Biochemist: The target is the regulatory protein ArsR, from Bacteria, and the binder is a 72-residue minibinder.
Target sequence: MEIIEIFKILSDETRFKIIELLLQNDYCVGALASKLNISSAAVSQHLQILRKAGIVKGEKRGYWTHYIVERNVIRKMAETLSKFADLPKNNKNFCSRESLDEKTPCKCDFKFSERKKQFKK
Starting binder sequence: GEEELYDRIKAIAARHGVELEPFDDDGILTFRDANGQKYYAPFSEYPGLDDAEISEALAEVFAEYRREAAAQ

Backbone model:
Amino acid sequence: MEIIEIFKILSDETRFKIIELLLQNDYCVGALASKLNISSAAVSQHLQILRKAGIVKGEKRGYWTHYIVERNVIRKMAETLSKFADLPKNNKNFCSRESLDEKTPCKCDFKFSERKKQFKK
Amino acid sequence: GEEELYDRIKAIAARHGVELEPFDDDGILTFRDANGQKYYAPFSEYPGLDDAEISEALAEVFAEYRREAAAQ
């Protein structure tokens, strides 16, 4: 699953809280429902979304299922955000006010071919 | 055991006009009605219930989702 889809799934407030709870304690559906003050049916819907996305897995203990967060998925999200935070700023002139004379209106037009010729040399 | 309980839940759900989807052993029951509406419930809440109790519990689950859908 693409990392962007994982971020979308965890943007839901209830699913975000479920992940925090499961990272701290070994909860079943009933305990999650009580903590979140929602029905066990609603928790089940969220858990199904999380499980199908590979964010949690179920561990069957008789008729009971306990849910565990796949921490490697959480780590991948953190790595992605860390890479974003470390992206170098491009100091060359691209489509922006910074690319041309500030007195000239920005066309959002980048003269890439001229710059490309310059770099080829 | 669990197969018998699953078969009982499936039969009772059919009486409510919903189909229990194949169980993939994730602890969550997934149902679908004729309109494509999905319903979810935890398997762990059904052991020990008789058929009347299962029917009442499923009816409450289906009613909850139908109320939520109507409110949107």
């Amino acid at each position: 699953m693409e990392i962007i889809e994982i971020f979308k799934i965890l943007s839901d407030e209830t699913r975000f809280k479920i992940i925090e709870l499961l990272l701290q304690n070994d909860y079943c559906v009933g305990a999650l429902a009580s903590k979140l003050n929602i029905s066990s049916a609603a928790v089940s819907q969220h858990l199904q979304i999380l499980r199908k996305a590979g964010i949690v897995k179920g561990e069957k203990r008789g008729y009971w299922t306990h849910y565990i967060v796949e921490r490697n998925v959480i780590r991948k999200m953190a790595e992605t955000l860390s890479k974003f935070a470390d992206l170098p700023k491009n100091n060359k002139n691209f489509c922006s006010r910074e690319s041309l004379d500030e007195k000239t209106p920005c066309k959002c037009d980048f003269k890439f071919s001229e710059r490309k010729k310059q770099f080829k040399k | 055991g669990e197969e018998e309980l699953y078969d009982r839940i499936k039969a009772i759900a059919a009486r409510h006009g919903v189909e229990l989807e194949p169980f993939d052993d994730d602890g969550i029951l997934t149902f679908r009605d004729a309109n494509g509406q999905k319903y979810y419930a935890p398997f762990s809440e059904y052991p020990g219930l008789d058929d009347a109790e299962i029917s009442e519990a499923l009816a409450e689950v289906f009613a909850e989702y139908r109320r939520e859908a109507a409110a949107q």
Every structure and every outcome we discuss is computed; none has been measured in an experiment. The first mutant carries D24E, in a binder loop. Hypothetically, would it make this binder worse at binding the target or better?

Structural biologist: Neither better nor worse, the model predicts, so the working design stays as it was. Asp24 forms a salt bridge with the target's Arg51, and Glu24 forms it too. That fits the chemistry, since both side chains are negatively charged. The binder's Asp26 does lose a hydrogen bond to the target's Gln48, with no clear effect on the outcome.

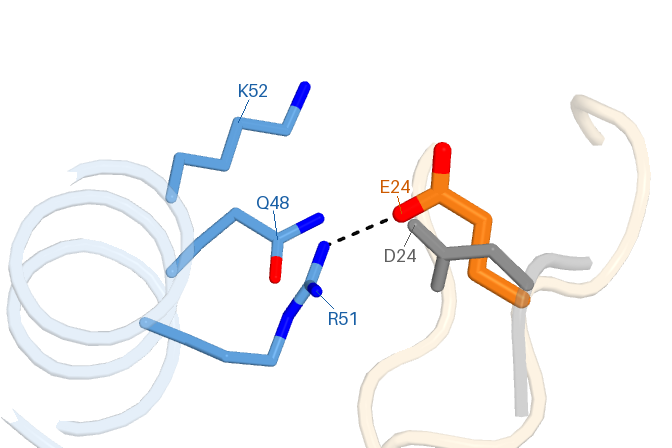
Close-up of D24E, with the old side chain gray, the new one orange, and the target's Gln48, Arg51 and Lys52 blue. Throughout, dashed lines are the polar contacts of just the one model drawn; only those that persist from model to model count as bonds in the text.

Biochemist: Next along the same loop is D25A. If it went into the binder, would the complex with the target be more or less stable?

Structural biologist: Less stable, by prediction, and the edit is dropped. Asp25 makes a salt bridge with the target's Lys60. Alanine has no charge to offer that lysine, and it only grazes the target's Thr65. The likely cost is the lost charge pairing, though Asp26's hydrogen bond to the target's Gln48 disappears as well.

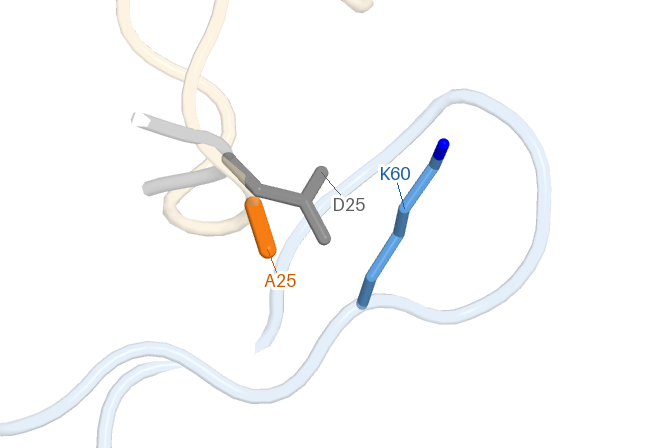
Close-up of D25A beside the target's Lys60.

Biochemist: What about a small polar residue there, D25S? Does it bring about stronger binding than that of the working design?

Structural biologist: No, predicted binding weakens, and Asp25 stays. The model can't place Ser25 with any confidence, so the salt bridge to the target's Lys60 has no dependable replacement. Serine is polar but uncharged, which suggests that polarity alone does not make up for the missing negative charge.

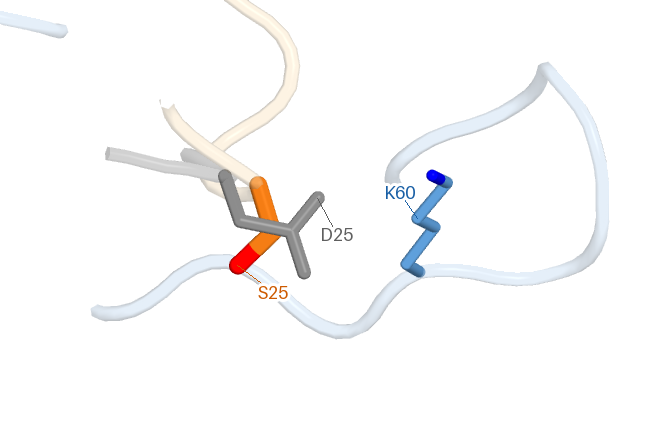
Close-up of D25S beside the target's Lys60.

Biochemist: Now a different loop, with E45L. If we swap it in, does the binder hold onto the target any differently?

Structural biologist: Yes, it is predicted to lose hold, and by a wide margin. The working design keeps Glu45, which hydrogen-bonds to the target's Ser40. Leucine's side chain is purely hydrocarbon and cannot make that bond, and the model finds no reliable position for it. The lost polar contact is a plausible reason for the drop.

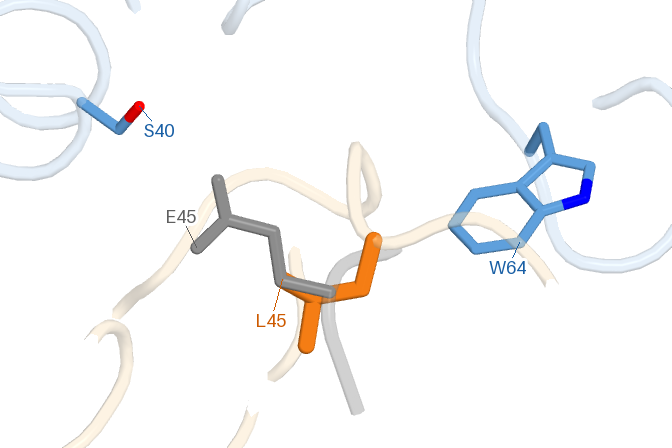
Close-up of E45L, with the target's Ser40 and Trp64.

Biochemist: Back to position 25, this time with an aromatic residue: D25Y. Say what it does to the interaction with the target.

Structural biologist: It loosens the interaction, according to the model, so Asp25 remains. Tyr25 makes only slight contact with the target's Lys60, where Asp25 has a salt bridge. Tyrosine is bigger but carries no negative charge. Alanine and serine lack that charge too, so the same inference covers all three mutants.

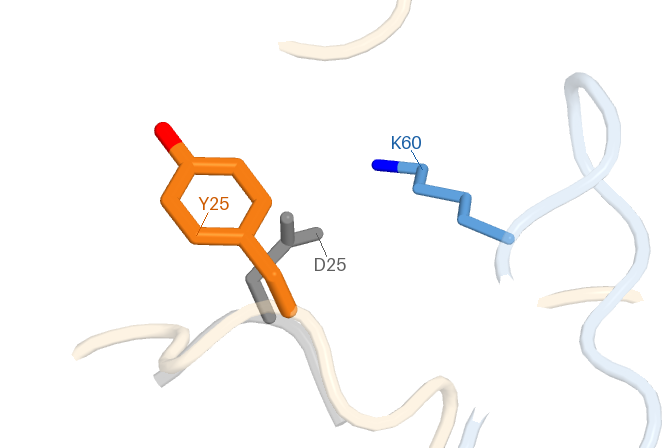
Close-up of D25Y beside the target's Lys60.

Biochemist: Phe43 sits in a loop and rests against the target's Tyr63. How would F43D change the interaction with the target?

Structural biologist: It would weaken it greatly, the model predicts, and the edit is not kept. The packing of one aromatic ring against another is gone, and Asp43 has no position the model trusts. A small, charged side chain is a poor substitute for a large nonpolar one against a tyrosine, which probably accounts for much of the loss.

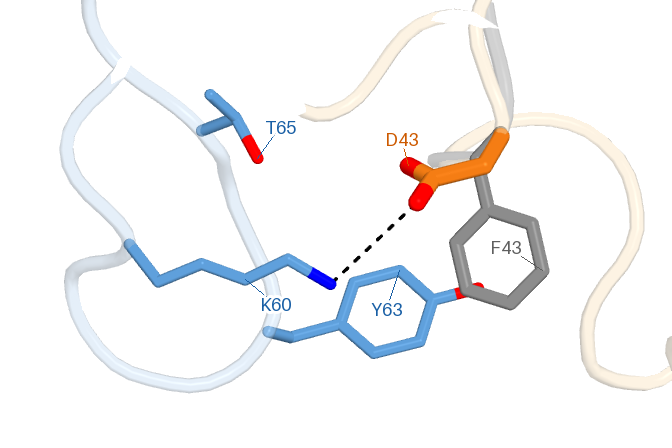
Close-up of F43D, with the target's Lys60, Tyr63 and Thr65.

Biochemist: On the binder's second helix, Glu64 hydrogen-bonds to the target's Ser39. Hypothetically, would E64D make this binder worse at binding the target or better?

Structural biologist: Worse, and by a lot, in the prediction. Glu64 stays in the working design. Aspartate has the same charge and the same kind of end group, but it is shorter, and the model no longer shows a dependable contact with Ser39. Reach may be what is missing, since the charge hasn't changed.

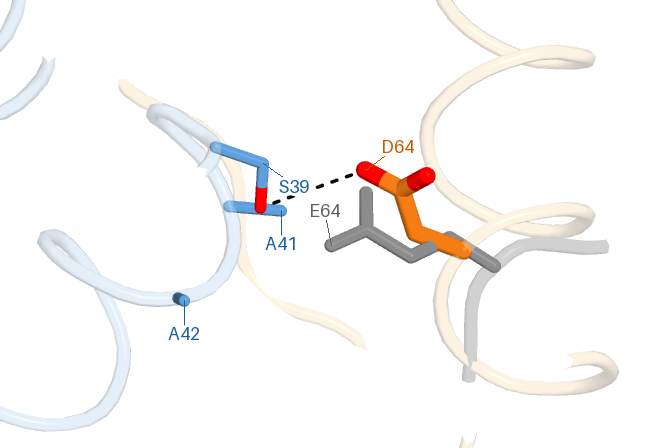
Close-up of E64D, with the target's Ser39, Ala41 and Ala42.

Biochemist: Let's return to position 45 with a charge reversal, E45K. If it went into the binder, would the complex with the target be more or less stable?

Structural biologist: Less stable, the model expects, so Glu45 stays. Lys45 finds no lasting partner on the target, and the hydrogen bond to Ser40 is lost. Elsewhere, the binder's Val61 now packs against the target's Ala41 and its Tyr65 against the target's Gln45, while Asp26 loses its hydrogen bond to Gln48. Those gains evidently don't compensate. As with leucine, what goes missing at this position is glutamate's own contact.

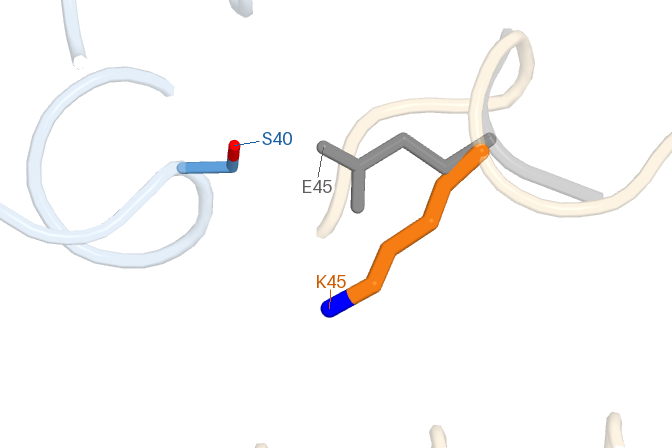
Close-up of E45K beside the target's Ser40.

Biochemist: Gly27 follows the three loop aspartates and lies near the target's Thr65 and Tyr67. Does G27S bring about stronger binding than that of the working design?

Structural biologist: No, predicted binding weakens, and the glycine is retained. Gly27 touches those two residues only lightly, and Ser27 can't be placed confidently, so the contacts explain little. Glycine has no side chain and is unusually flexible. Perhaps even a small addition disturbs the loop here, but that is a guess from general chemistry.

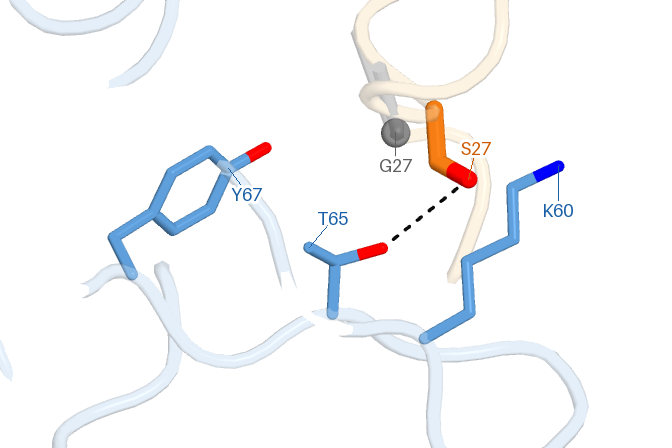
Close-up of G27S, with the target's Lys60, Thr65 and Tyr67.

Biochemist: Position 64 again, now with a long, positively charged side chain: E64R. If we swap it in, does the binder hold onto the target any differently?

Structural biologist: Yes, it is predicted to lose hold badly, and Glu64 stays put. The hydrogen bond to the target's Ser39 is absent, and the model gives Arg64 no trustworthy position. Aspartate keeps the charge but is shorter; arginine is long but has the opposite charge. Taken together, the two mutants suggest that this spot needs glutamate's length and its acidic group at once.

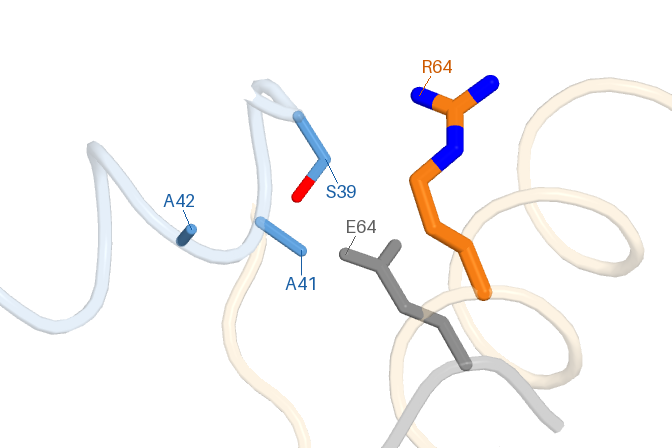
Close-up of E64R, with the target's Ser39, Ala41 and Ala42.

Biochemist: In the binder's second strand, Pro42 packs against the target's Val29 and Ser40. Say what P42V does to the interaction with the target.

Structural biologist: It loosens the interaction severely, by prediction, and the proline is kept. Val42 has no confident placement, so the packing on Val29 and Ser40 can't be counted on. Valine is also nonpolar, so polarity doesn't explain the result. Proline's ring makes the backbone more rigid, and losing that may matter, though the contacts can't confirm it.

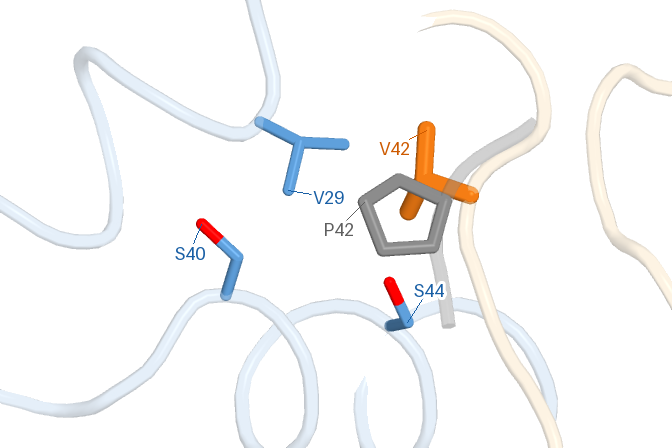
Close-up of P42V, with the target's Val29, Ser40 and Ser44.

Biochemist: Its neighbor Ala41 lies close to the target's Ser44. How would A41M change the interaction with the target?

Structural biologist: It would weaken it strongly, in the model's view, so Ala41 remains. The alanine makes only faint contact with Ser44, so there was little to lose directly. Methionine is much larger, and the model can't settle where it goes. Crowding is a reasonable inference, but no contact demonstrates it.

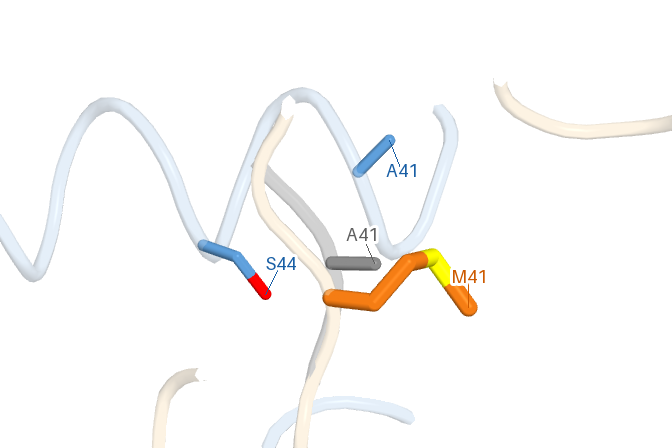
Close-up of A41M, with the target's Ala41 and Ser44.

Biochemist: Pro47, in a loop, also packs against the target's Tyr63. Hypothetically, would P47D make this binder worse at binding the target or better?

Structural biologist: Worse, the model predicts, and the edit is set aside. Asp47 has no reliable position, and the proline's packing on Tyr63 goes with it. Swapping a nonpolar side chain for a charged one probably suits an aromatic neighbor poorly, as with aspartate at position 43.

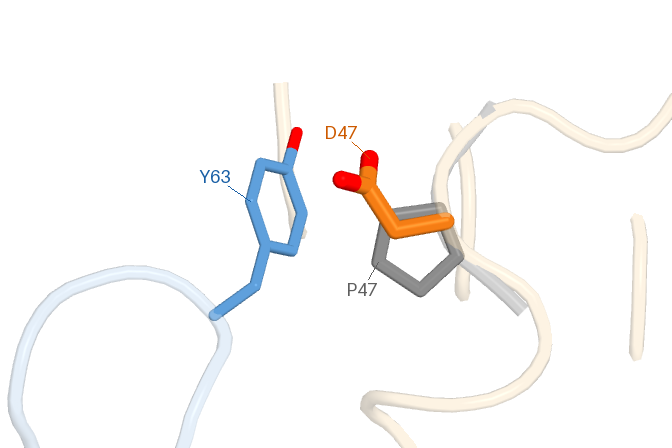
Close-up of P47D beside the target's Tyr63.

Biochemist: Asp26 has several contacts: a salt bridge and packing with the target's Arg51, a hydrogen bond to Gln48, and a backbone hydrogen bond to Tyr67. If D26F went into the binder, would the complex with the target be more or less stable?

Structural biologist: More stable, and by a large margin, in the prediction. This mutant becomes the working design. Phe26 gives up the salt bridge and the bond to Gln48, but its backbone still bonds to Tyr67. Its ring packs against the target's Leu47, Gln48, Arg51, Val56, Lys57, Gly58 and Tyr67. A broad nonpolar surface probably gains more here than the charge did. The binder's Tyr65 also gains packing on Gln45, while Asp25 loses its salt bridge with Lys60.

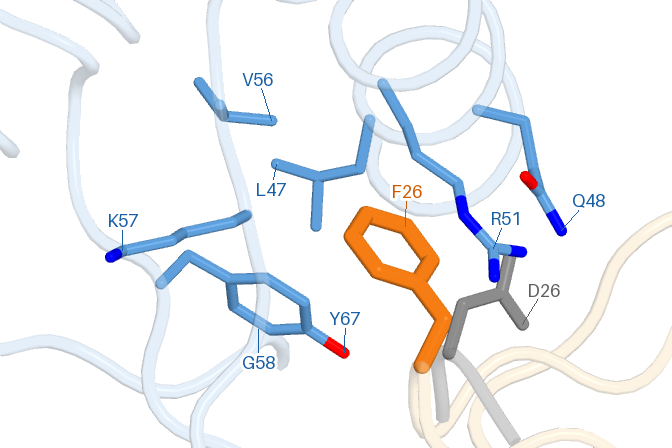
Close-up of D26F, with the target's Leu47, Gln48, Arg51, Val56, Lys57, Gly58 and Tyr67.

Biochemist: With Phe26 in place, take D24E once more. Does it bring about stronger binding than that of the working design?

Structural biologist: No, predicted binding weakens this time, and Asp24 stays. Glu24 keeps the salt bridge with the target's Arg51 and even adds a hydrogen bond to Gln48, so the contacts don't explain the drop. Before Phe26 was present, the same edit made no clear difference. Its effect may therefore depend on the neighboring residue.

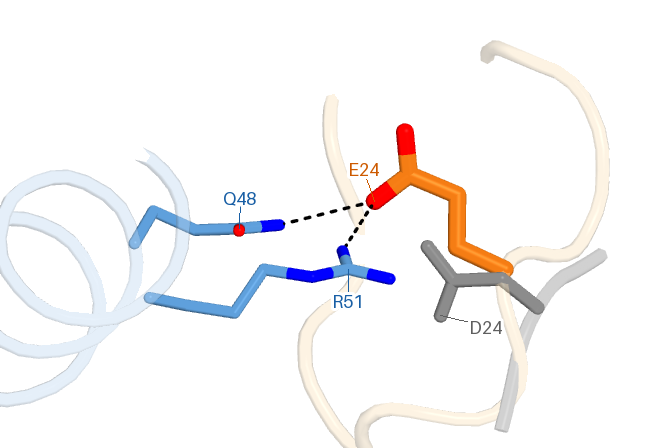
Close-up of D24E beside Phe26, with the target's Gln48 and Arg51.

Biochemist: On the second helix, Tyr65 packs against the target's Ala41 and Gln45, and its side chain hydrogen-bonds to the backbone of Ala41. If we swap in Y65F, does the binder hold onto the target any differently?

Structural biologist: Yes, it is predicted to hold on better, and Phe65 joins the working design. The hydrogen bond to Ala41 goes, while the packing on Ala41 and Gln45 remains. One inference is that burying tyrosine's polar hydroxyl costs more than its hydrogen bond returns.

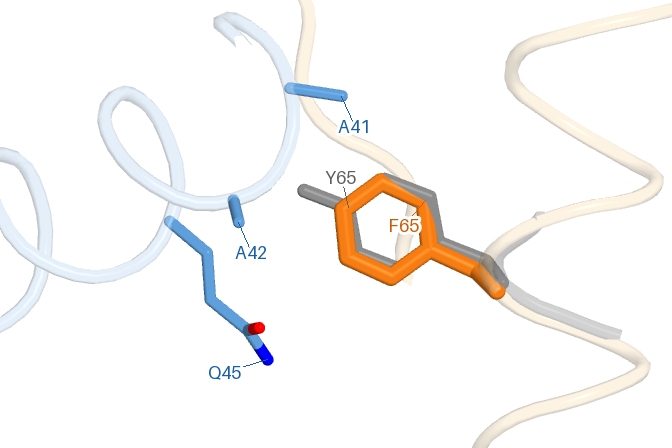
Close-up of Y65F, with the target's Ala41, Ala42 and Gln45.

Biochemist: There is another tyrosine in the second strand, Tyr40. Say what Y40F does to the interaction with the target.

Structural biologist: Nothing notable; the predicted interaction holds, and the working design keeps Tyr40. Both side chains pack against the target's Ser44, Gln45 and Gln48. The aromatic ring seems to be the useful part, with the hydroxyl adding no recorded contact.

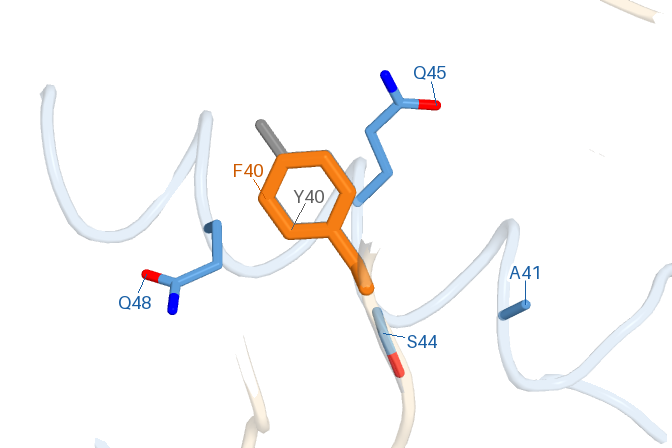
Close-up of Y40F, with the target's Ala41, Ser44, Gln45 and Gln48.

Biochemist: Now position 26 with a nonpolar residue that has no ring: F26L. How would it change the interaction with the target?

Structural biologist: It would weaken it, the model predicts, so Phe26 stays. Leu26 still packs against the target's Leu47, Gln48, Arg51, Lys57 and Tyr67, but no longer against Val56 or Gly58. Its backbone bonds to Thr65 as well as Tyr67. Nearby, the salt bridge to Arg51 passes from Asp24 to Asp25, Asp24 bonds to Gln48, and the binder's Leu5 packs on Tyr63. Leucine's smaller, nonaromatic side chain probably covers this surface less fully.

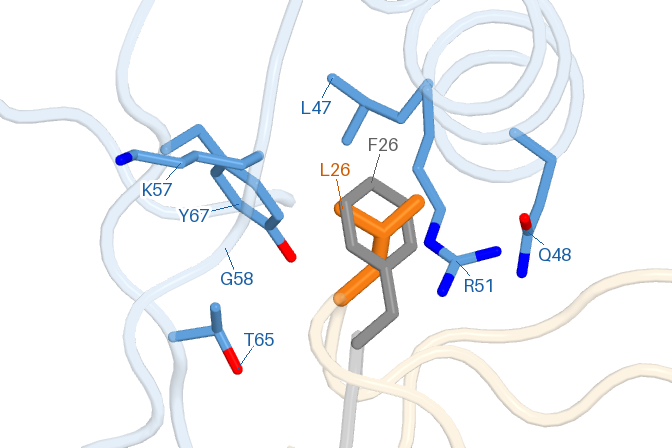
Close-up of F26L, with the target's Leu47, Gln48, Arg51, Lys57, Gly58, Thr65 and Tyr67.

Biochemist: And F65H, which puts a more polar ring on the second helix? Hypothetically, would it make this binder worse at binding the target or better?

Structural biologist: Much worse, by prediction, and Phe65 is kept. His65 has no stable contact with the target, so the packing on Ala41 and Gln45 is lost. The binder's Val61 also comes away from Ala41, while Leu5 gains packing on Tyr63. Histidine's smaller, more polar ring is probably a poor match for this largely nonpolar contact.

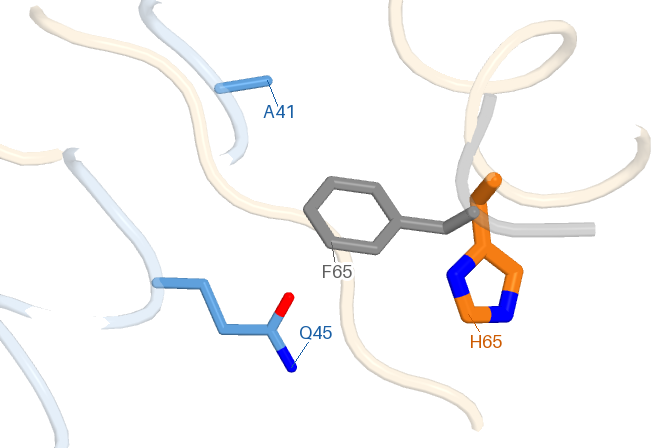
Close-up of F65H, with the target's Ala41 and Gln45.

Biochemist: Which design do the predictions leave us with?

Structural biologist: The one carrying D26F and Y65F, which is predicted to bind far better than the start.
Best design sequence: GEEELYDRIKAIAARHGVELEPFDDFGILTFRDANGQKYYAPFSEYPGLDDAEISEALAEVFAEFRREAAAQ

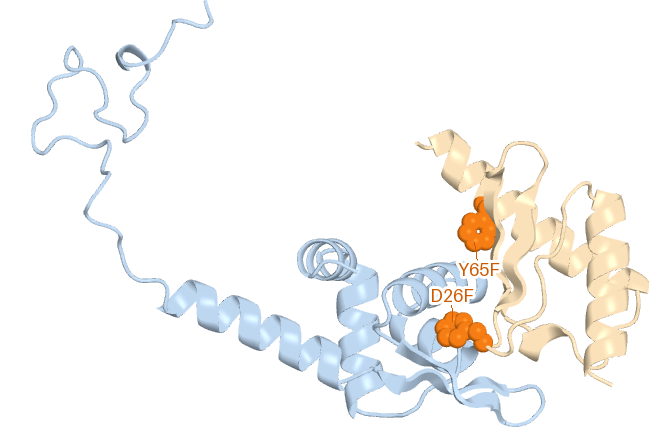
The whole final complex, with the target pale blue, the binder pale orange, and the side chains that differ from the start, Phe26 and Phe65, as orange spheres.

Biochemist: So what does this target want from a binder?

Structural biologist: The predictions favor a large aromatic residue at position 26, spread over the target's surface from Leu47 to Tyr67. Phenylalanine does better there than aspartate or leucine. Position 65 favors a ring with little polarity against Ala41 and Gln45: phenylalanine over tyrosine, and both over histidine. At position 40, tyrosine and phenylalanine serve equally well.

Near the target's Tyr63, nonpolar residues at 43 and 47 are favored, and aspartate is best avoided at either. Proline at 42 is worth keeping, since even valine fares badly. Small residues are favored at 27 and 41, although the contacts explain those two poorly.

Biochemist: And the charged positions?

Structural biologist: Glutamate is favored at 45 and 64, facing Ser40 and Ser39. None of the replacements tried does as well. Aspartate suits position 24, opposite Arg51; glutamate matches it only before Phe26 arrives. At 25, aspartate outdoes alanine, serine and tyrosine in the starting background. Those edits were not retried with Phe26, where the salt bridge to Lys60 is gone and Asp25 merely packs against that lysine, so the advice is less certain there.

One open question is the binder's Lys38, which sits near the target's Lys52 in the final model. Two like charges so close may be unfavorable, but no edit tests it.